# Editing a nanobody against ribonuclease P protein

The target is the ribonuclease P protein component from Rheinheimera: MFQNPFRVSSPLFTILVKANQLPHPRLGLTIAKKRVKLAVHRNRIKRCVRDNFRLHQHELPGVDLVLMVKGDISNTANDELHRQLEKLWRKIARQYTAQQSA

The starting binder is a nanobody, numbered sequentially along its chain: EVQLVESGGGLVQPGGSLRLSCAASGFTISNSVMAWFRQAPGKEREGVSGIFPLVGYPYYADSVKGRFTISSDNAKNTVYLQMNSLRPEDTAVYYCARNPEPDGEDLDEKDFDYWGKGTLVTVSS

Predicted complex (target, then binder):
Amino acid sequence: MFQNPFRVSSPLFTILVKANQLPHPRLGLTIAKKRVKLAVHRNRIKRCVRDNFRLHQHELPGVDLVLMVKGDISNTANDELHRQLEKLWRKIARQYTAQQSA
Amino acid sequence: EVQLVESGGGLVQPGGSLRLSCAASGFTISNSVMAWFRQAPGKEREGVSGIFPLVGYPYYADSVKGRFTISSDNAKNTVYLQMNSLRPEDTAVYYCARNPEPDGEDLDEKDFDYWGKGTLVTVSS
Repeated sequence: MFQNPFRVSSPLFTILVKANQLPHPRLGLTIAKKRVKLAVHRNRIKRCVRDNFRLHQHELPGVDLVLMVKGDISNTANDELHRQLEKLWRKIARQYTAQQSA
Repeated sequence: EVQLVESGGGLVQPGGSLRLSCAASGFTISNSVMAWFRQAPGKEREGVSGIFPLVGYPYYADSVKGRFTISSDNAKNTVYLQMNSLRPEDTAVYYCARNPEPDGEDLDEKDFDYWGKGTLVTVSS
């Protein structure tokens, strides 16, 4: 009975998740200018998120994702971005599986 | 060019229902948040409901929770607002709006860049 979207979050990111009917996940990514003012920082974060998603998407079920940043993370190091994202992918997989068991 | 065209407004009795539509063109709604706002006579415009169409994640102002349902049809590039159990205080012009850079469940009108012309909903006996 998994039909409703759900949310997972970390200190840096919020991800909204909905099951899709495809054999792969899809990522929508938005970084609001009011959160990260400089384009160079937004572009670095976008690249980091997309690269991490690509490398870890095999760990995800067929879900559509909307990823948003929670604050000004302009100066957060790439290693911390990766660490937060990898925890979030695991949270998504666990919550998706738990909803299928219900 | 971006256009948002609302329809479905009208006169209805208290307790009645209406369904509003917002047809979008010039962009794909799944890349944005879409929201409904309303402005009653003599009042400031207020947020009613929003949706992340990519994932179908809806959110609502407290005054309409349980009575209104927002939804989207991404293939038709259209957003809907089903309004049930209507009250006289729901009388307003209802506007559809786009937020291209969402950062959460936002109903602050300053974050929305394109607006429709609005559709009038009157709830009166």

All structures and binding changes here are computed from a model of each variant's interface, not measured.

## p.Gly56Met + p.Pro100Val

The binder's Gly56, in CDR2, grazes target Pro5, and its Pro100, in CDR3, grazes target Thr30. What do methionine and valine do here?

Prediction: The variant is expected to be a stronger binder and becomes the running best. Met56 rests against target Lys18, while Val100 still only brushes Thr30. The added packing may contribute, but the edits are not tested separately.

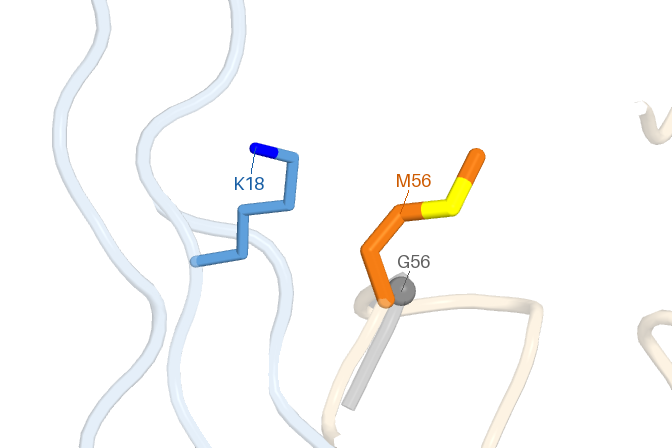
p.Gly56Met beside target Lys18, with the old side chain gray, the new one orange and target residues blue. Throughout, dashed lines are the polar contacts of just the one model drawn; some don't hold up in repeat predictions, and the text doesn't count them.

## p.Tyr57Ala + p.Asp111Glu

Binder Tyr57 lies against target Pro5 and Leu16, and Asp111 forms a salt bridge with target Lys34. What follows from removing the ring and lengthening the acid?

Prediction: Predicted affinity is far lower, and the model finds no reliable binding position. Lost aromatic packing is a plausible cause, though glutamate could also fit poorly.

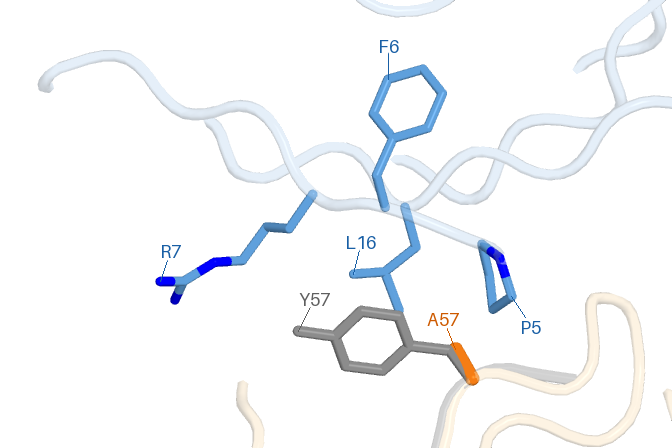
p.Tyr57Ala, laid onto the earlier design's pose, with target Pro5, Phe6, Arg7 and Leu16.

## p.Pro102Leu + p.Asp111Pro

Pro102 in the binder's CDR3 contacts target Thr30 and Met68, while Asp111 pairs with Lys34. How does the loop take these replacements?

Prediction: The predicted effect is strongly negative. Leu102 touches Thr30 and target Val66, but Pro111 makes no lasting contact. Binder Glu101 loses its packing and salt bridge with target Lys33, and binder Asp103 gains target Ala32, suggesting that the loop shifts.

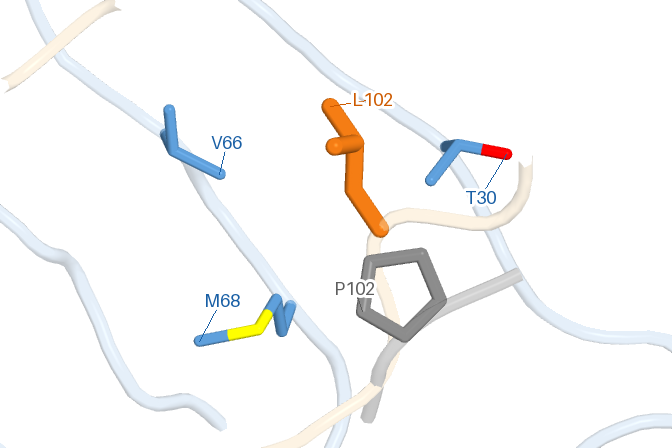
p.Pro102Leu with target Thr30, Val66 and Met68.

## p.Phe52Leu + p.Met56Gln

In CDR2, binder Phe52 covers target Leu16, Val66 and Met68, and Met56 meets Lys18. Can leucine and glutamine do the same work?

Prediction: A much weaker binder is expected, and its placement is uncertain. Leucine may cover this hydrophobic patch less well, but either edit could be responsible.

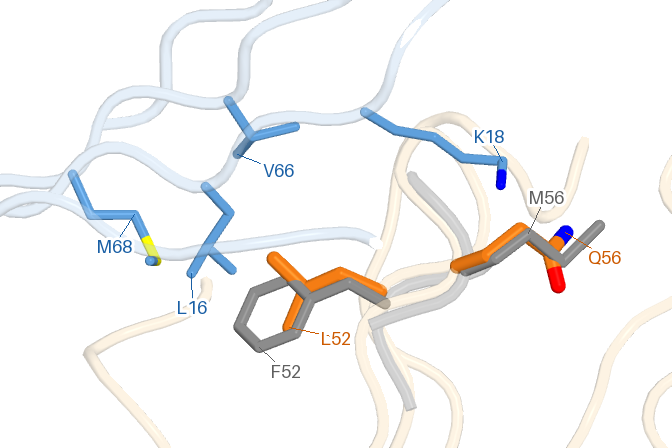
p.Phe52Leu + p.Met56Gln with target Leu16, Lys18, Val66 and Met68.

## p.Pro102Asn

Binder Pro102 sits against target Thr30 and Met68. What happens with a small polar residue here?

Prediction: The edit is expected to hurt badly, leaving no dependable model of the complex. Proline restricts the backbone, so it may hold CDR3 in a shape that fits.

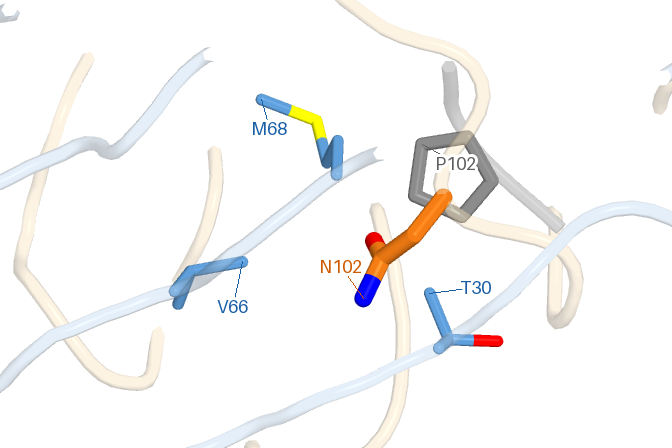
p.Pro102Asn with target Thr30, Val66 and Met68.

## p.Glu101Lys

Binder Glu101 touches target Ala32 and Lys33, forming a hydrogen bond to the lysine's backbone and a salt bridge to its side chain. What does reversing the charge do?

Prediction: The reversal is predicted to be very harmful, and no convincing binding position emerges. Lysine cannot supply the acid's interactions and probably repels Lys33.

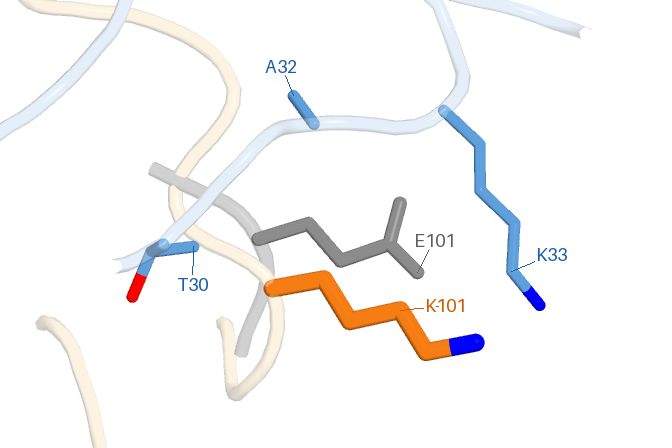
p.Glu101Lys, laid onto the earlier design's pose, with target Thr30, Ala32 and Lys33.

## p.Glu101Trp

The same Glu101 has both packing and polar contacts at target Ala32 and Lys33. How does a large, uncharged ring compare?

Prediction: Predicted affinity is much lower, again without a trustworthy placement. Since both replacements fare poorly, the acid itself probably matters.

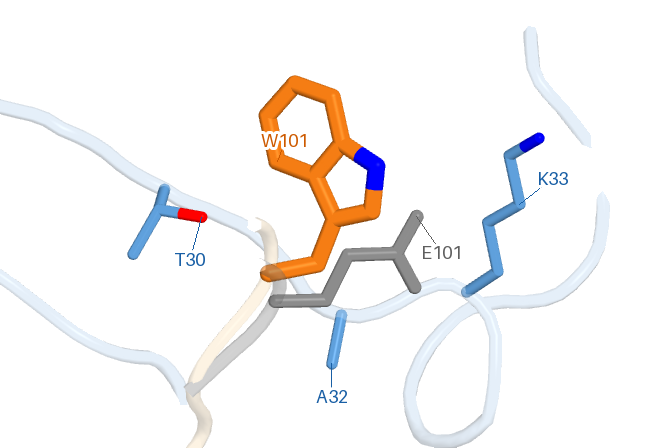
p.Glu101Trp with target Thr30, Ala32 and Lys33.

## p.Gly104Tyr + p.Asp106Thr

Binder Gly104 just reaches target Met68, and Asp106 forms a salt bridge with Lys34. What comes of adding a ring and removing a charge?

Prediction: The pair is expected to hurt greatly. Tyr104 only skims target Lys34, Arg35 and Met68, and Thr106 holds no consistent contact. Asp103 gains Ala32, but Glu101 loses its bridge to Lys33. Light packing seems a poor exchange for charge pairing.

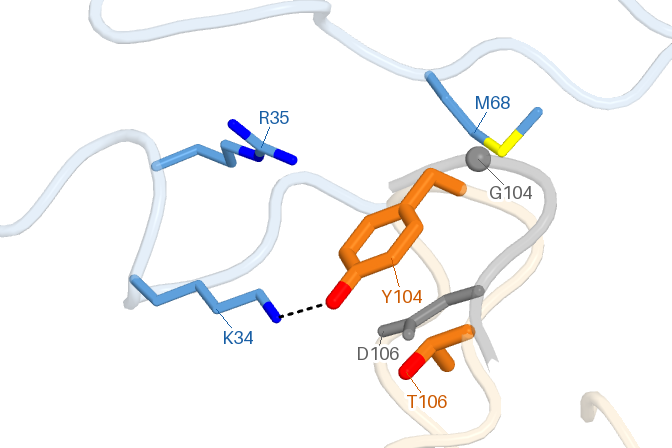
p.Gly104Tyr + p.Asp106Thr with target Lys34, Arg35 and Met68.

## p.Leu54Phe + p.Val55Thr

Binder Leu54 leans on target Val66, while Val55 nestles among target Leu16, Lys18, Asp64 and Val66. Do a ring and a hydroxyl suit these strands?

Prediction: The predicted effect is sharply negative, and the model cannot place the binder with confidence. Phenylalanine might crowd the site, or threonine might bury a polar group.

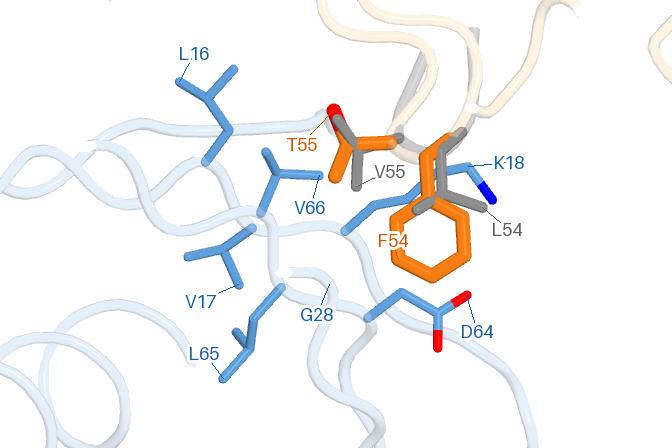
p.Leu54Phe + p.Val55Thr with target Leu16, Lys18, Asp64 and Val66.

## p.Leu54Arg

Binder Leu54 makes a hydrophobic contact with target Val66. What does a long, positive side chain do in its place?

Prediction: The edit is expected to help, and this variant becomes the running best. Arg54 still contacts Val66, presumably through its hydrocarbon stem. No new salt bridge appears, so the contacts leave the gain unexplained.

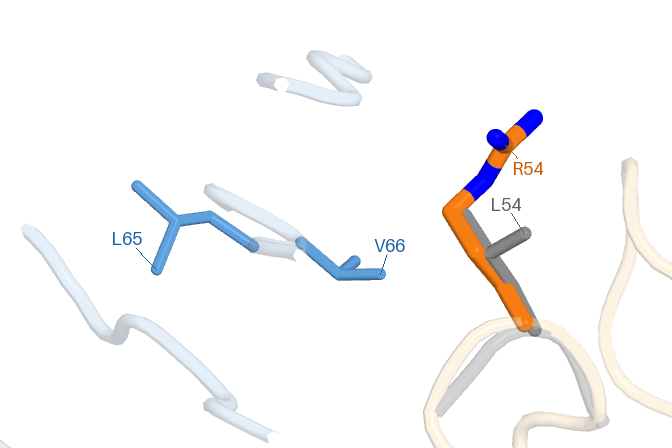
p.Leu54Arg with target Leu65 and Val66.

## p.Val55Ile

Binder Val55 now meets target Leu16, Lys18, Asp64, Leu65 and Val66. What difference does an extra carbon make?

Prediction: This variant is expected to be a weaker binder. Ile55 keeps those contacts except Leu65, and neighboring Arg54 comes off Val66. The site appears to have little spare room.

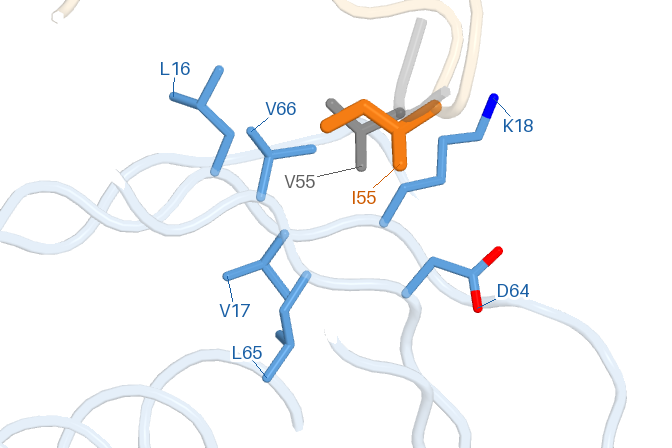
p.Val55Ile with target Leu16, Lys18, Asp64, Leu65 and Val66.

## p.Phe52Leu

Binder Phe52 spans target Leu16, Val66 and Met68. How does leucine fare as the only edit?

Prediction: It is predicted to be very harmful. Leu52 retains only Leu16, although Asp103 gains packing against Ala32 and Lys34. The ring's reach across the patch probably matters.

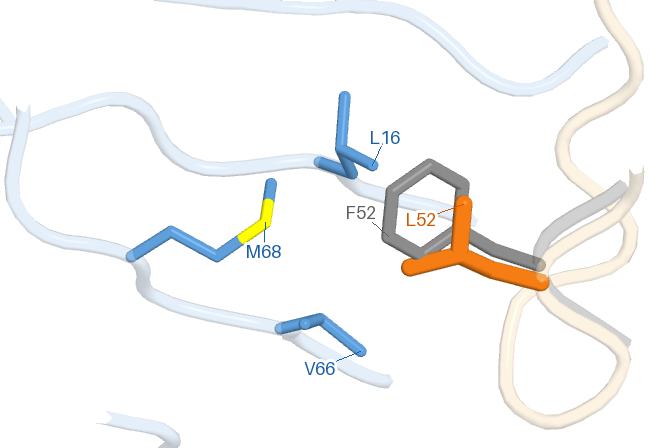
p.Phe52Leu with target Leu16, Val66 and Met68.

## p.Met56Glu + p.Asp103Ser

Binder Met56 rests on target Lys18. Asp103 forms salt bridges with target Lys34 and Arg35 and lies against the arginine. What if CDR2 gains an acid while CDR3 gives one up?

Prediction: Predicted affinity is higher, making this the running best. Glu56 forms a salt bridge with Lys18. Ser103 hydrogen-bonds to Lys34, makes a backbone hydrogen bond with Arg35 and stays against it. Asp106 and Asp111 still pair with Lys34, perhaps making Asp103's charge dispensable, but neither edit can be credited alone.

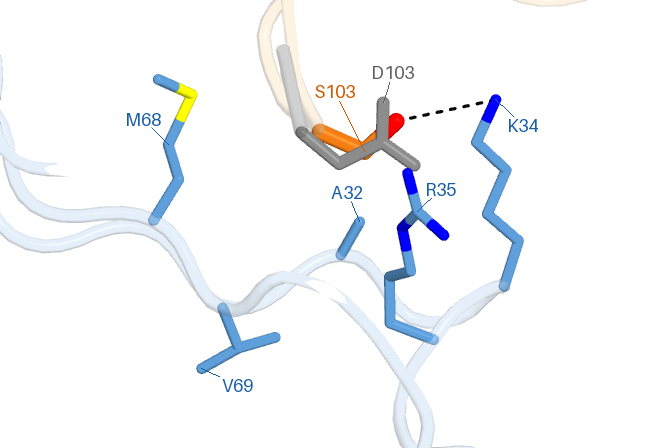
p.Asp103Ser with target Ala32, Lys34, Arg35, Met68 and Val69.

## p.Pro102Asn + p.Asp111Gln

In the running best, binder Pro102 touches target Thr30 and Asp111 pairs with Lys34. How do neutral amides perform?

Prediction: The predicted effect is negative. Asn102 contacts Thr30 and Met68, and Arg54 reaches target Gly28. Gln111 and Ser103 lie against Lys34, but the salt bridges from 111 and Glu101 are gone, as are Ser103's hydrogen bond to Lys34 and packing on Arg35. The new packing apparently cannot compensate.

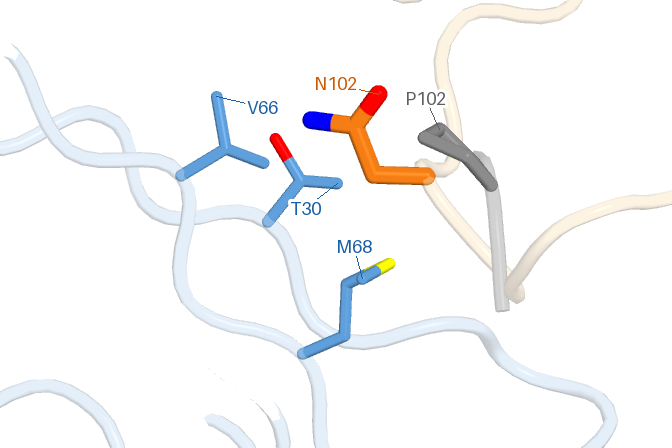
p.Pro102Asn with target Thr30, Val66 and Met68.

## p.Pro102Phe

Binder Pro102 sits on target Thr30. What does an aromatic ring bring?

Prediction: A far weaker binder is expected. Phe102 merely brushes Thr30 and Ala32. Tyr57 gains target Phe6, but Glu101 loses Ala32 and its hydrogen bond to Lys33, and Ser103 loses its packing on Arg35. Proline again seems to position its neighbors.

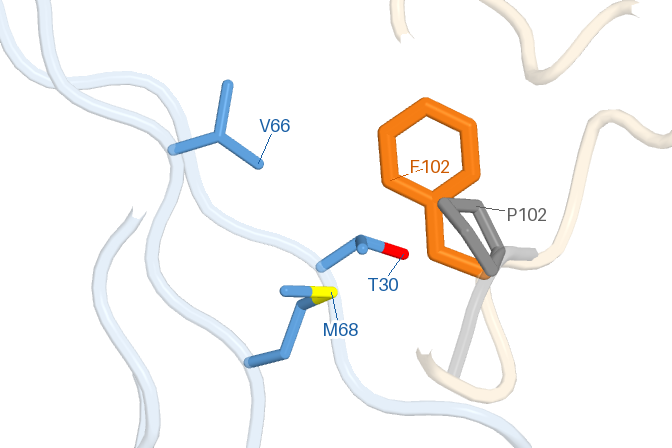
p.Pro102Phe with target Thr30, Val66 and Met68.

## p.Phe52Ile

Binder Phe52 still covers target Leu16, Val66 and Met68. Does isoleucine, branched nearer the backbone, suit this patch?

Prediction: The edit is expected to hurt. Ile52 keeps Leu16 and Val66 but, like leucine, misses Met68, probably for lack of reach.

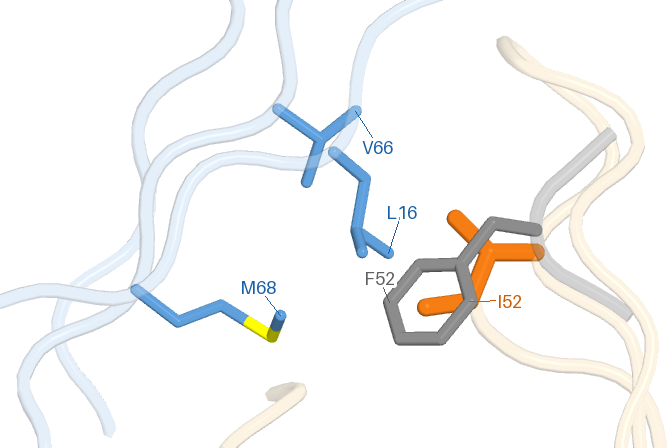
p.Phe52Ile with target Leu16, Val66 and Met68.

## p.Phe52Leu + p.Asp106Thr

Binder Phe52 lies across target Leu16, Val66 and Met68, and Asp106 pairs with Lys34. What happens when both change?

Prediction: Predicted affinity is far lower. Leu52 misses Met68, Thr106 has no stable partner, and Ser103 loses its hydrogen bonds with Lys34 and Arg35, although Tyr57 gains target Phe6 and Arg7. Leucine alone was already costly, so threonine's share is unclear.

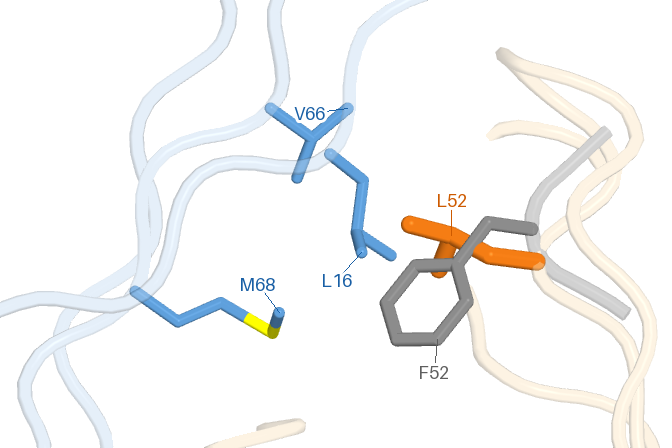
p.Phe52Leu with target Leu16, Val66 and Met68.

## p.Val55Phe + p.Pro102Phe

Binder Val55 contacts target Leu16, Val17, Lys18, Asp64, Leu65 and Val66, while Pro102 meets Thr30. How does phenylalanine do at both positions?

Prediction: The pair is predicted to be very harmful, with no credible placement. Phe55 may be too bulky, but Phe102 alone could account for the loss.

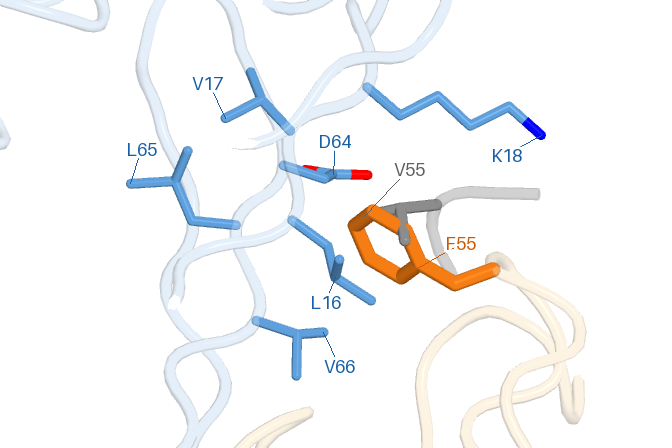
p.Val55Phe with target Leu16, Val17, Lys18, Asp64, Leu65 and Val66.

## The overall best design

Relative to the start, the best design carries p.Leu54Arg + p.Gly56Glu + p.Pro100Val + p.Asp103Ser. It is expected to be a much stronger binder, and its interface is modelled with confidence.

Its sequence is: EVQLVESGGGLVQPGGSLRLSCAASGFTISNSVMAWFRQAPGKEREGVSGIFPRVEYPYYADSVKGRFTISSDNAKNTVYLQMNSLRPEDTAVYYCARNVEPSGEDLDEKDFDYWGKGTLVTVSS

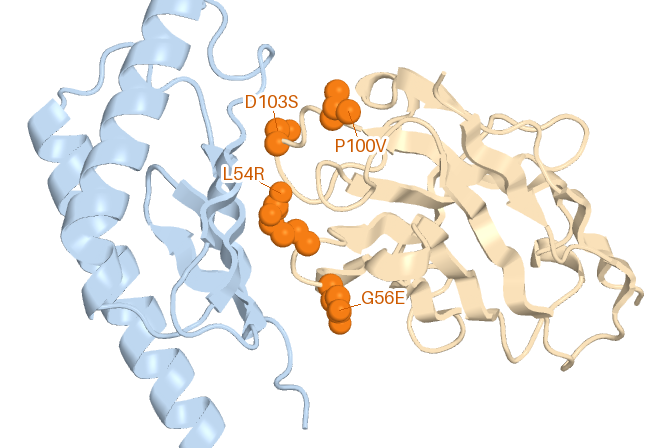
The final complex, with the target pale blue, the binder pale orange and side chains that differ from the start as orange spheres.

## What this target wants from a binder

On the target's strands, the predictions favor close hydrophobic packing from CDR2: aromatic Phe52 across Leu16, Val66 and Met68, and compact Val55 between Leu16–Lys18 and Asp64–Val66. Arginine is preferred to leucine at 54. The best design also keeps Tyr57 against Pro5 and Leu16.

Opposite the target's basic residues, the predictions favor acids. Glu101 at Lys33 has the clearest support. Glu56 at Lys18, Asp106 and Asp111 at Lys34, and the unedited Glu105 at Arg7 complete the pattern, though none is tested alone. Serine can serve at 103 through hydrogen bonds, while Pro102 probably maintains the loop's shape.

The predictions argue against aliphatic replacements for Phe52, added bulk at 55, replacing Glu101 or Pro102, and trading CDR3's salt bridges for light packing.